The target, a DUF2846 domain-containing protein from Gammaproteobacteria: MKYLYCLFLLFLAGCAQPPKNALNYSDAEVGSPNENNAVLVLYRKTVPPVMYSVTSKVNGKEFATLPNNAFSWTYLPAGSHKIEIKWPFLALTPGKTIDLDVDAGKYYFIEFGGETNVAGFGAAAYNTHDITLSNFEQGLATVNSCCKYMPSKL

The starting design, a minibinder of 64 residues: DEEEDKKMFPNDELFEIYKVIKELAKKGDAEGIENYINYQFQIGKISLEEKQEFFIVKIILLSQ

The two are predicted to dock like this:
């Protein structure tokens, strides 16, 4: 029993995660929106292909690298912004891009999600992804539950 | 180049596994790659999903 329990825990811990010392949401000192800025919180739960990190850009500038169960944040001025997420070439998966219009004084919790799709009677599998806006309460609860802080390069 | 490869992976453990596979692929050692990936899975260092993803890496690297 004891040895089987330990082996099971090690097997589950094999999934790719942020560094062990990465901060949770409350400790990461995420900024508050103000009269000039919105706050963007970009987060990823466990999203296949699970062995890779994604890179992200805001308006063409590198923002953050996100492994599974990770988030980053930045201020955005009011207006239109382009958010891009890109996989490394080995993942064989296209990136995603959205345009996001923000108002100052608000949080924008943006989820990078995805799933594995199986075709050909299990002979083929491919991943699809999306970037979606979560409402504030749900986004905050999710990030607090799932995720550790990855630093912004902005 | 090693710095860019490291960025692909969320942690050092996966990156180290990738480096071993890359070296074996330079030698064309397909069986060595398969045995290594299977061993990492059997000792619990990678999940079943990661094992499947590393088999895709094997195909990509051997095709170069």
């Amino acid at each position: 029993m004891k040895y089987l329990y330990c082996l099971f825990l090690l097997f589950l811990a094999g999934c790719a995660q942020p560094p062990k010392n990465a901060l949770n949401y409350s400790d990461a000192e995420v900024g508050s929106p103000n009269e000039n800025n919105a706050v963007l919180v970009l987060y990823r739960k466990t999203v296949p292909p699970v062995m890779y990190s994604v890179t992200s850009k805001v308006n063409g500038k590198e923002f953050a690298t996100l492994p599974n169960n990770a988030f980053s944040w930045t201020y955005l001025p009011a207006g239109s912004h382009k958010i891009e997420i890109k996989w490394p070439f080995l993942a064989l998966t296209p990136g995603k891009t959205i345009d996001l219009d923000v108002d100052a004084g608000k949080y924008y919790f943006i989820e990078f999600g995805g799933e594995t799709n199986v075709a050909g009677f299990g002979a083929a599998a491919y991943n699809t992804h999306d970037i979606t806006l979560s409402n504030f309460e749900q986004g905050l609860a999710t990030v607090n539950s799932c995720c550790k802080y990855m630093p912004s390069k902005l | 180049d090693e710095e860019e490869d490291k960025k692909m992976f969320p942690n050092d453990e996966l990156f180290e596994i990738y480096k071993v596979i890359k070296e074996l692929a330079k030698k064309g050692d397909a069986e060595g790659i398969e045995n290594y990936i299977n061993y990492q899975f059997q000792i619990g260092k990678i999940s079943l999903e990661e094992k499947q993803e590393f088999f895709i890496v094997k195909i990509i690297l051997l095709s170069q």

The site lay mostly in the target's loops. It included a largely hydrophobic stretch, P48, P49, V50, M51, Y52 and S53, and a greasy patch made of P88, F89, L90 and L92. Target Q17, T65, P67, N68 and K153 completed it. All structures and binding outcomes here were predicted by computation, and none came from an assay.

## Trial 1: F9M

F9M, in a binder loop, gave a poorer predicted binder than the starting design. It traded an aromatic ring for a flexible side chain, but neither design could be placed reliably on the target, so no contact explained the difference.

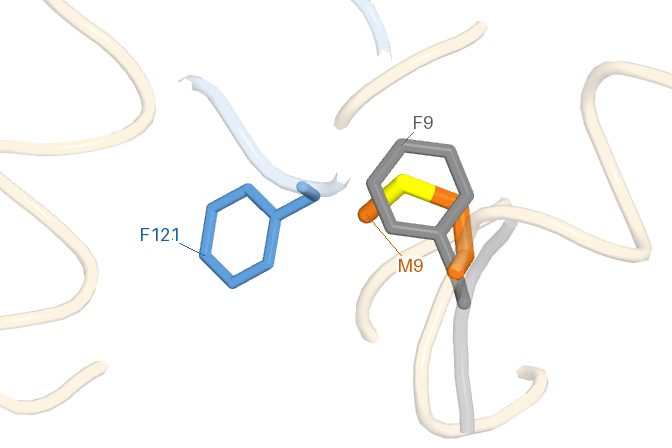
F9M and target F121, with the old binder laid onto the new pose, the old side chain gray, the new one orange and the target blue. Dashes in these pictures mark polar contacts in a single prediction; only those that persist from model to model count as bonds in the text.

## Trial 2: P10A

With P10A, predicted binding was greatly improved, and this became the running best. The binder now had a defined pose, in which A10 rested against target A16 and M51 and formed a backbone-to-backbone hydrogen bond with M51. Proline restricts the backbone and has no amide hydrogen, so removing it probably freed this loop to pair with the target's main chain.

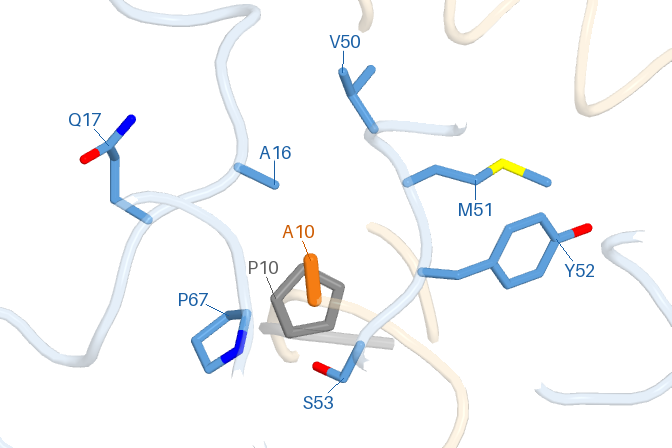
P10A among target A16, Q17, V50, M51, Y52, S53 and P67.

## Trial 3: K7Y

K7Y, in the binder's first helix, was expected to reduce affinity. Lysine had formed a salt bridge with target E62, although it also sat near the positive target K153. Tyrosine only grazed target S53 and T65, apparently too little to replace the charge pair.

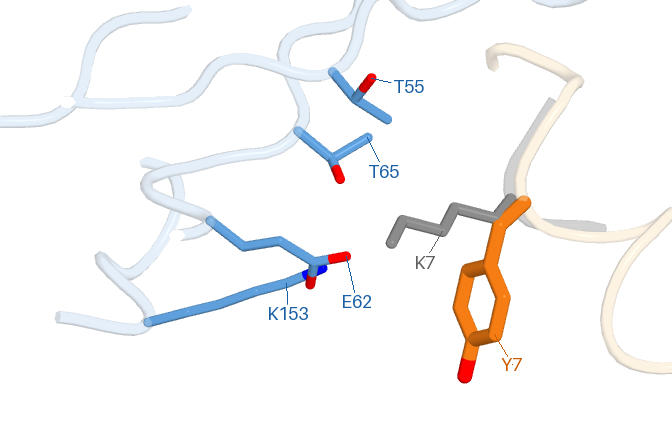
K7Y with target T55, E62, T65 and K153.

## Trial 4: I56K

I56K, in the fourth helix, left predicted binding essentially unchanged and was not kept. Isoleucine had brushed target L90 and L92, whereas lysine found no lasting partner. Binder E53 also lost its hydrogen bonds to the backbone of target V50 and M51, which suggested that these were dispensable.

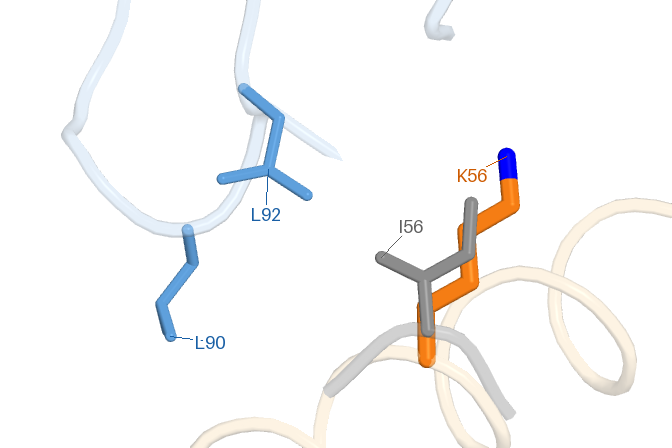
I56K beside target L90 and L92.

## Trial 5: M8V

M8V, in the first helix, produced a far poorer predicted binder. The backbone hydrogen bond with target S53 survived. However, methionine had reached target P88, F89 and L90, while valine met Y52 and P88. The short, branched side chain probably covered too little of the greasy patch.

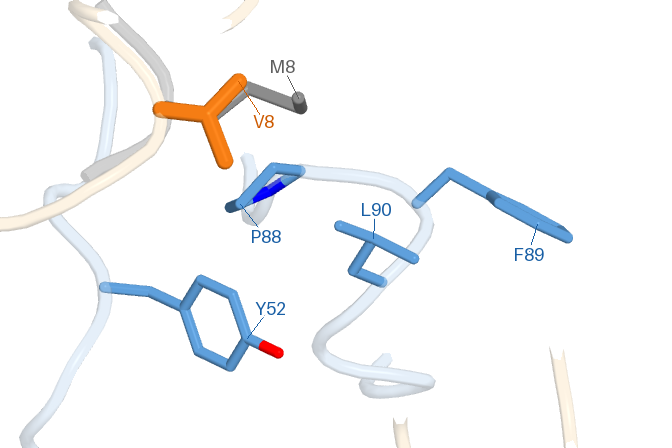
M8V with target Y52, P88, F89 and L90.

## Trial 6: E53I

Predicted binding was sharply reduced by E53I, in the fourth helix. Glutamate had lain against target P49 and M51 and hydrogen-bonded to the backbone of V50 and M51. With isoleucine, no reliable pose remained. Since those bonds had been lost harmlessly before, the likelier problem was a branched, nonpolar group beside polar backbone.

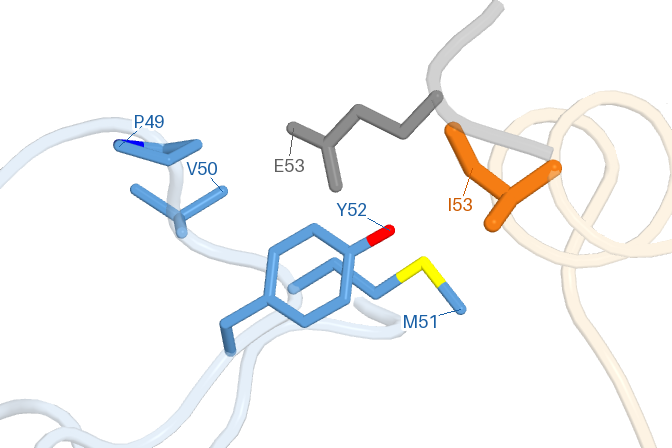
E53I with target P49, V50, M51 and Y52.

## Trial 7: Y18E

The design carrying Y18E, in the second helix, was expected to be a much weaker binder. The tyrosine had leaned on target L90, and with glutamate the binder's placement became uncertain. A carboxylate was presumably a poor substitute for a ring against leucine.

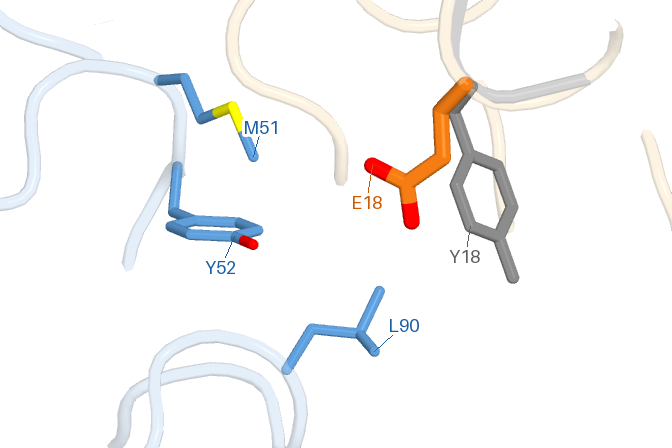
Y18E laid onto the earlier pose, with target M51, Y52 and L90.

## Trial 8: Y18Q/E53F/I56W

Y18Q/E53F/I56W was expected to reduce affinity greatly. It removed the ring facing target L90 and put bulky aromatics where the binder had met target P49 to M51 and grazed L90 and L92. No dependable pose emerged, and the blame could not be assigned to any one mutation.

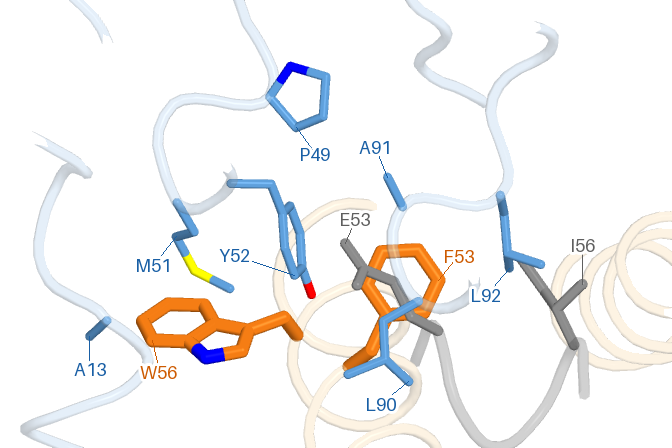
E53F and I56W with target P49, M51, Y52, L90 and L92.

## Trial 9: I56A

After I56A, predicted binding was about the same, and the running best still carried only P10A. Alanine gave up the faint contact with target L90 and L92. As with lysine, this implied that binder I56 contributed little in this design.

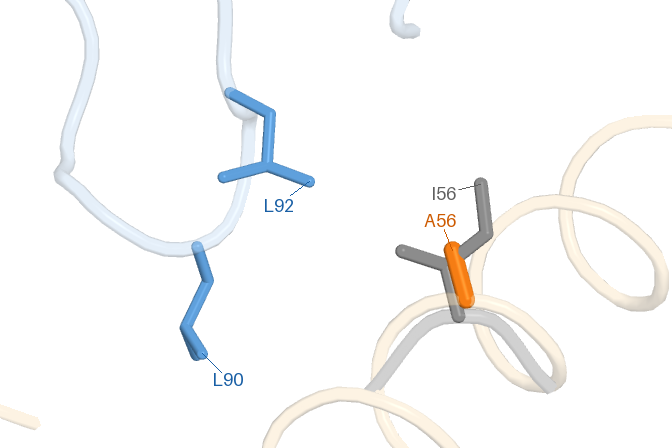
I56A beside target L90 and L92.

## Trial 10: K7R/M8Y/E49V

K7R/M8Y/E49V made a much poorer predicted binder. Arginine did not keep the salt bridge to target E62. Tyrosine held on to target S53 and P88 but lost F89 and L90, while valine touched target V50 as glutamate had. Binder F9 also lost its hydrogen bond to target S53. The retreat from the greasy patch echoed M8V, though no single cause was isolated.

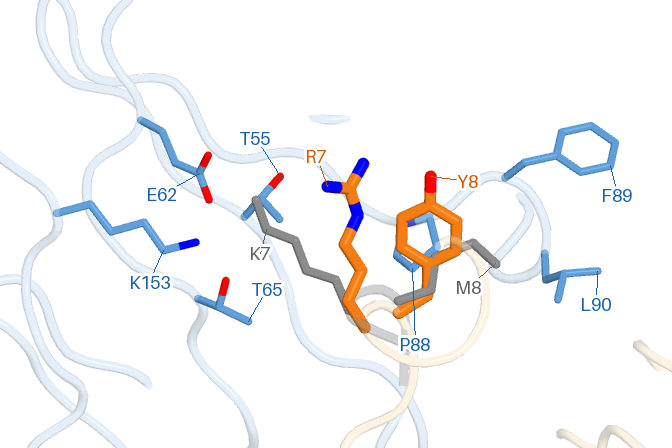
M8Y and K7R with target E62, T65, P88, F89, L90 and K153.

## Trial 11: F9A

F9A strongly reduced predicted binding. This loop phenylalanine had pressed against target Y52 while its backbone hydrogen-bonded to target S53. Alanine could in principle make the same bond, yet the pose became unreliable, so the ring probably helped to seat the loop.

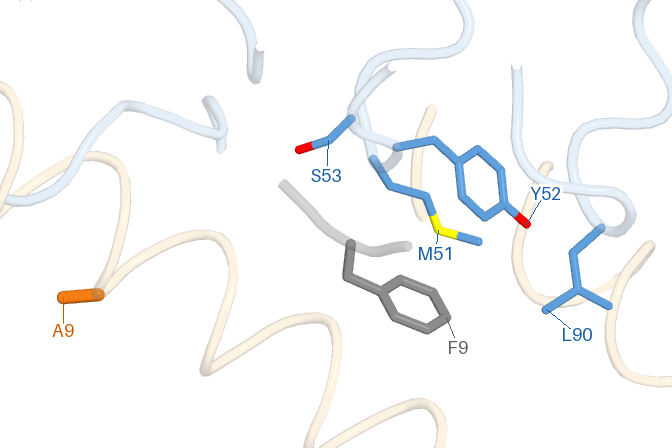
F9A laid onto the earlier pose, with target M51, Y52, S53 and L90.

## Trial 12: I46Y

I46Y, in another binder loop, was expected to give a far weaker binder. Isoleucine had only skimmed target G14, yet the variant had no settled placement. So slight a contact did not explain so large a loss.

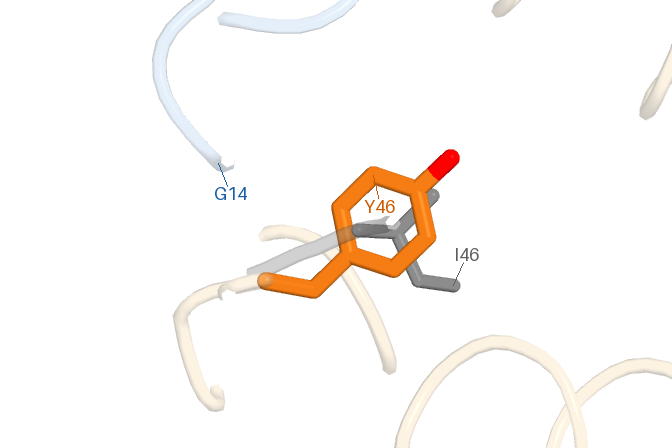
I46Y laid onto the earlier pose, with target G14.

## Trial 13: D1S/K7E/E53N

D1S/K7E/E53N was expected to enhance affinity, and all three mutations joined the running best. Binder position 1 made no stable contact before or after. Binder E7 exchanged lysine's salt bridge with target E62 for one with K153, formerly a like-charged neighbour, and both touched and hydrogen-bonded to target T65.

Binder N53 stayed against target M51 but gave up P49 and both backbone hydrogen bonds. Meanwhile, binder E49 switched from packing against target V50 to bonding with its backbone, binder E50 met target M51, and binder I56 settled onto target L92. The charge reversal was a plausible source of the gain, but it was never tested alone.

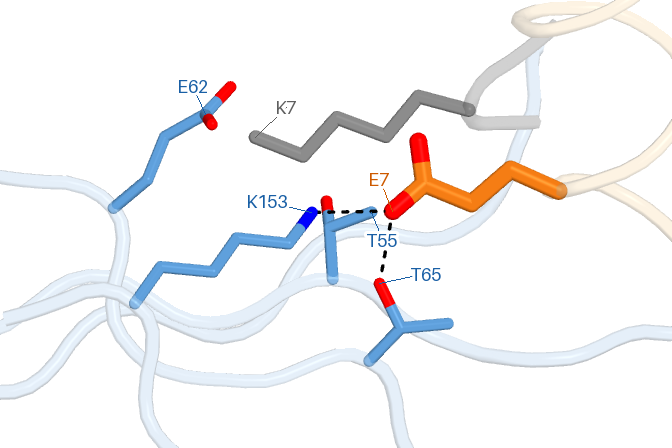
K7E with target T55, E62, T65 and K153.

## Trial 14: A10I

A10I yielded a poorer predicted binder than the new running best. Isoleucine preserved the backbone hydrogen bond with target M51 and added packing against M51, Y52 and P67. Those contacts did not account for the decline, although a branched side chain may have strained the loop.

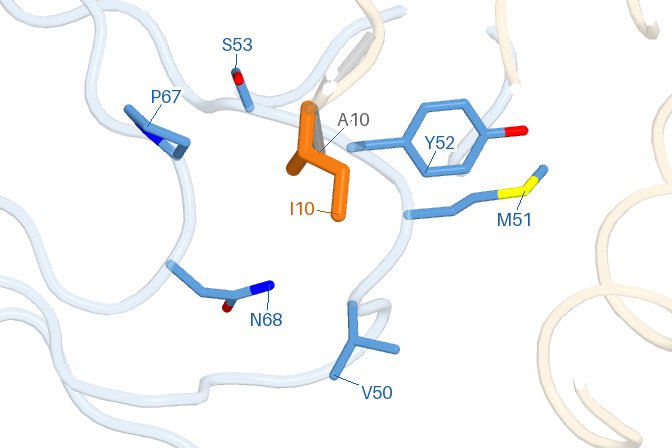
A10I among target V50, M51, Y52, S53, P67 and N68.

## Trial 15: L14V

L14V, in the second helix, improved predicted binding and was carried forward. Valine touched target M51 just as leucine had, and binder A10 gained contact with target Y52. The smaller side chain may have let the neighbouring loop sit more snugly.

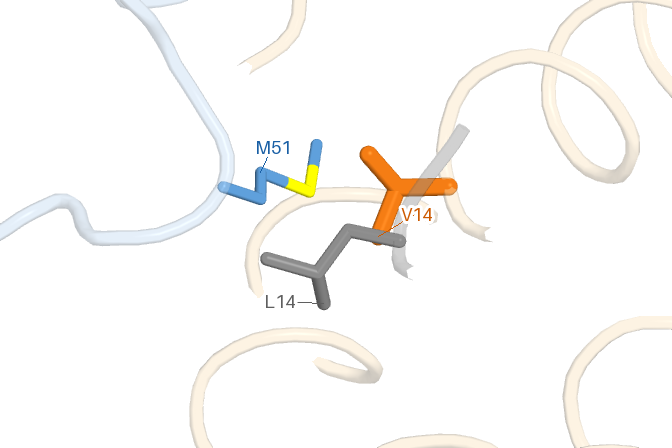
L14V beside target M51.

## Trial 16: A10I

Tried with binder V14 in place, A10I was again expected to reduce affinity. Alanine already lay against target M51 and Y52. Isoleucine added target V50 and P67 and kept the backbone bond. Extra contact had now failed to help in two backgrounds, suggesting that this position suited a small residue.

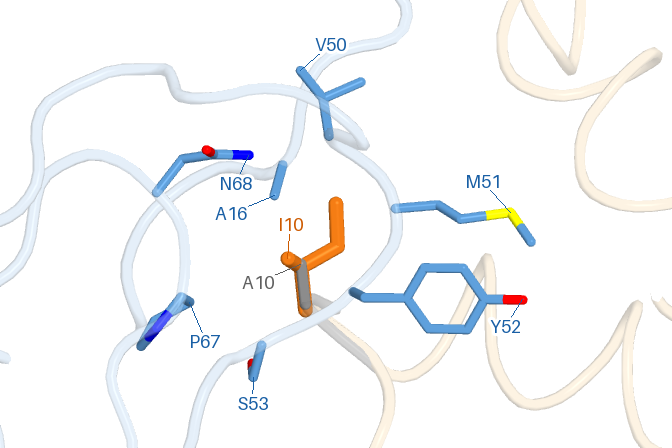
A10I among target A16, V50, M51, Y52, S53, P67 and N68.

## Trial 17: E7N/F9V/I56F

With E7N/F9V/I56F, predicted binding was greatly reduced. The mutations removed the charge paired with target K153 and the ring on target Y52, and enlarged the residue facing target L92. No trustworthy pose remained. The earlier F9A result made the missing ring a suspect, without clearing the other two mutations.

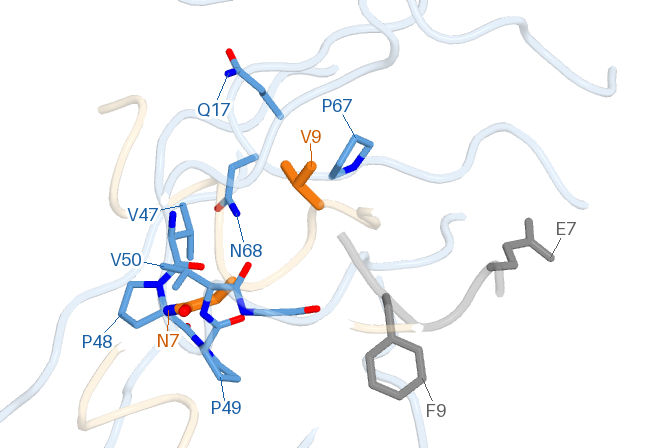
E7N and F9V laid onto the earlier pose, with target Q17, P48, P49, V50, M51 and P67.

## Trial 18: N11M/E50W/F54L

N11M/E50W/F54L gave a far poorer predicted binder and was set aside. In the binder's loop, N11 had lacked a steady partner, whereas E50 and F54 in its fourth helix had both touched target M51. The variant could not be placed with confidence. Disturbed packing around that methionine was one possible cause, but the three effects could not be separated.

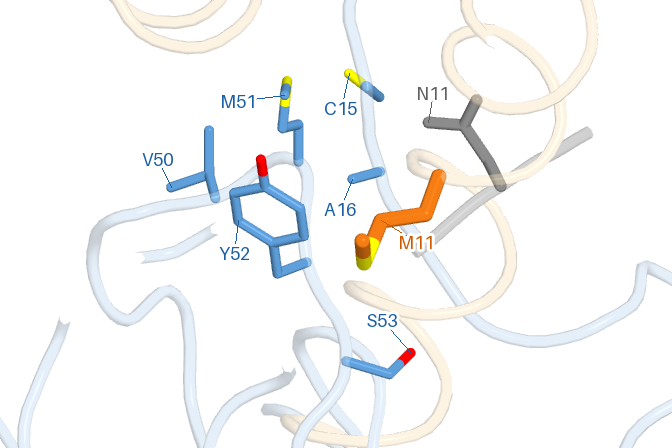
N11M laid onto the earlier pose, with target C15, A16, V50, M51, Y52 and S53.

## What the target wanted

The best design overall carried D1S/K7E/P10A/L14V/E53N. It was a far better predicted binder than the start, with a confidently modelled interface.

Its sequence: SEEEDKEMFANDEVFEIYKVIKELAKKGDAEGIENYINYQFQIGKISLEEKQNFFIVKIILLSQ

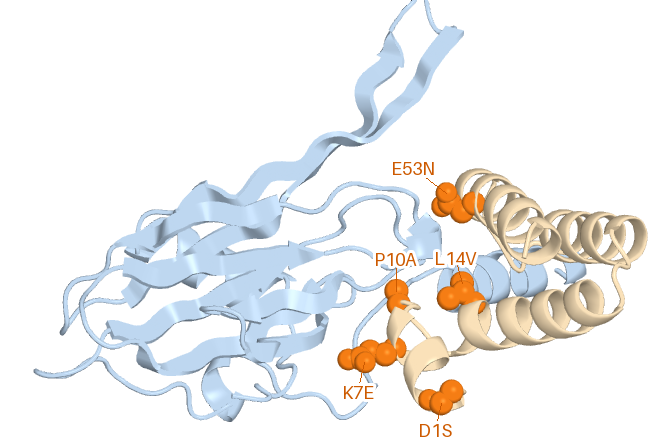
The final complex, with the target pale blue, the binder pale orange and the side chains that differ from the start as orange spheres.

Above all, the predictions favored a binder segment at positions 8 to 10 whose backbone could hydrogen-bond with target M51 and S53. They preferred a long, flexible methionine at 8 for the greasy patch, an aromatic ring at 9 against target Y52, and a small alanine at 10.

Around target M51, the favored binder placed a compact V14 alongside E50, F54 and a polar N53, while its E49 bonded to the backbone of target V50. Binder Y18, I56 and I60 covered target F89, L90 and L92 between them, although position 56 had tolerated substitution earlier and 60 was never varied. Binder E7 complemented target T65 and K153, but like N53 it was favored only as part of a combination.

The predictions argued against proline or isoleucine at binder position 10, valine at 8, losing the rings at 9 and 18, tyrosine at 7 or 46, and a hydrophobic residue at 53.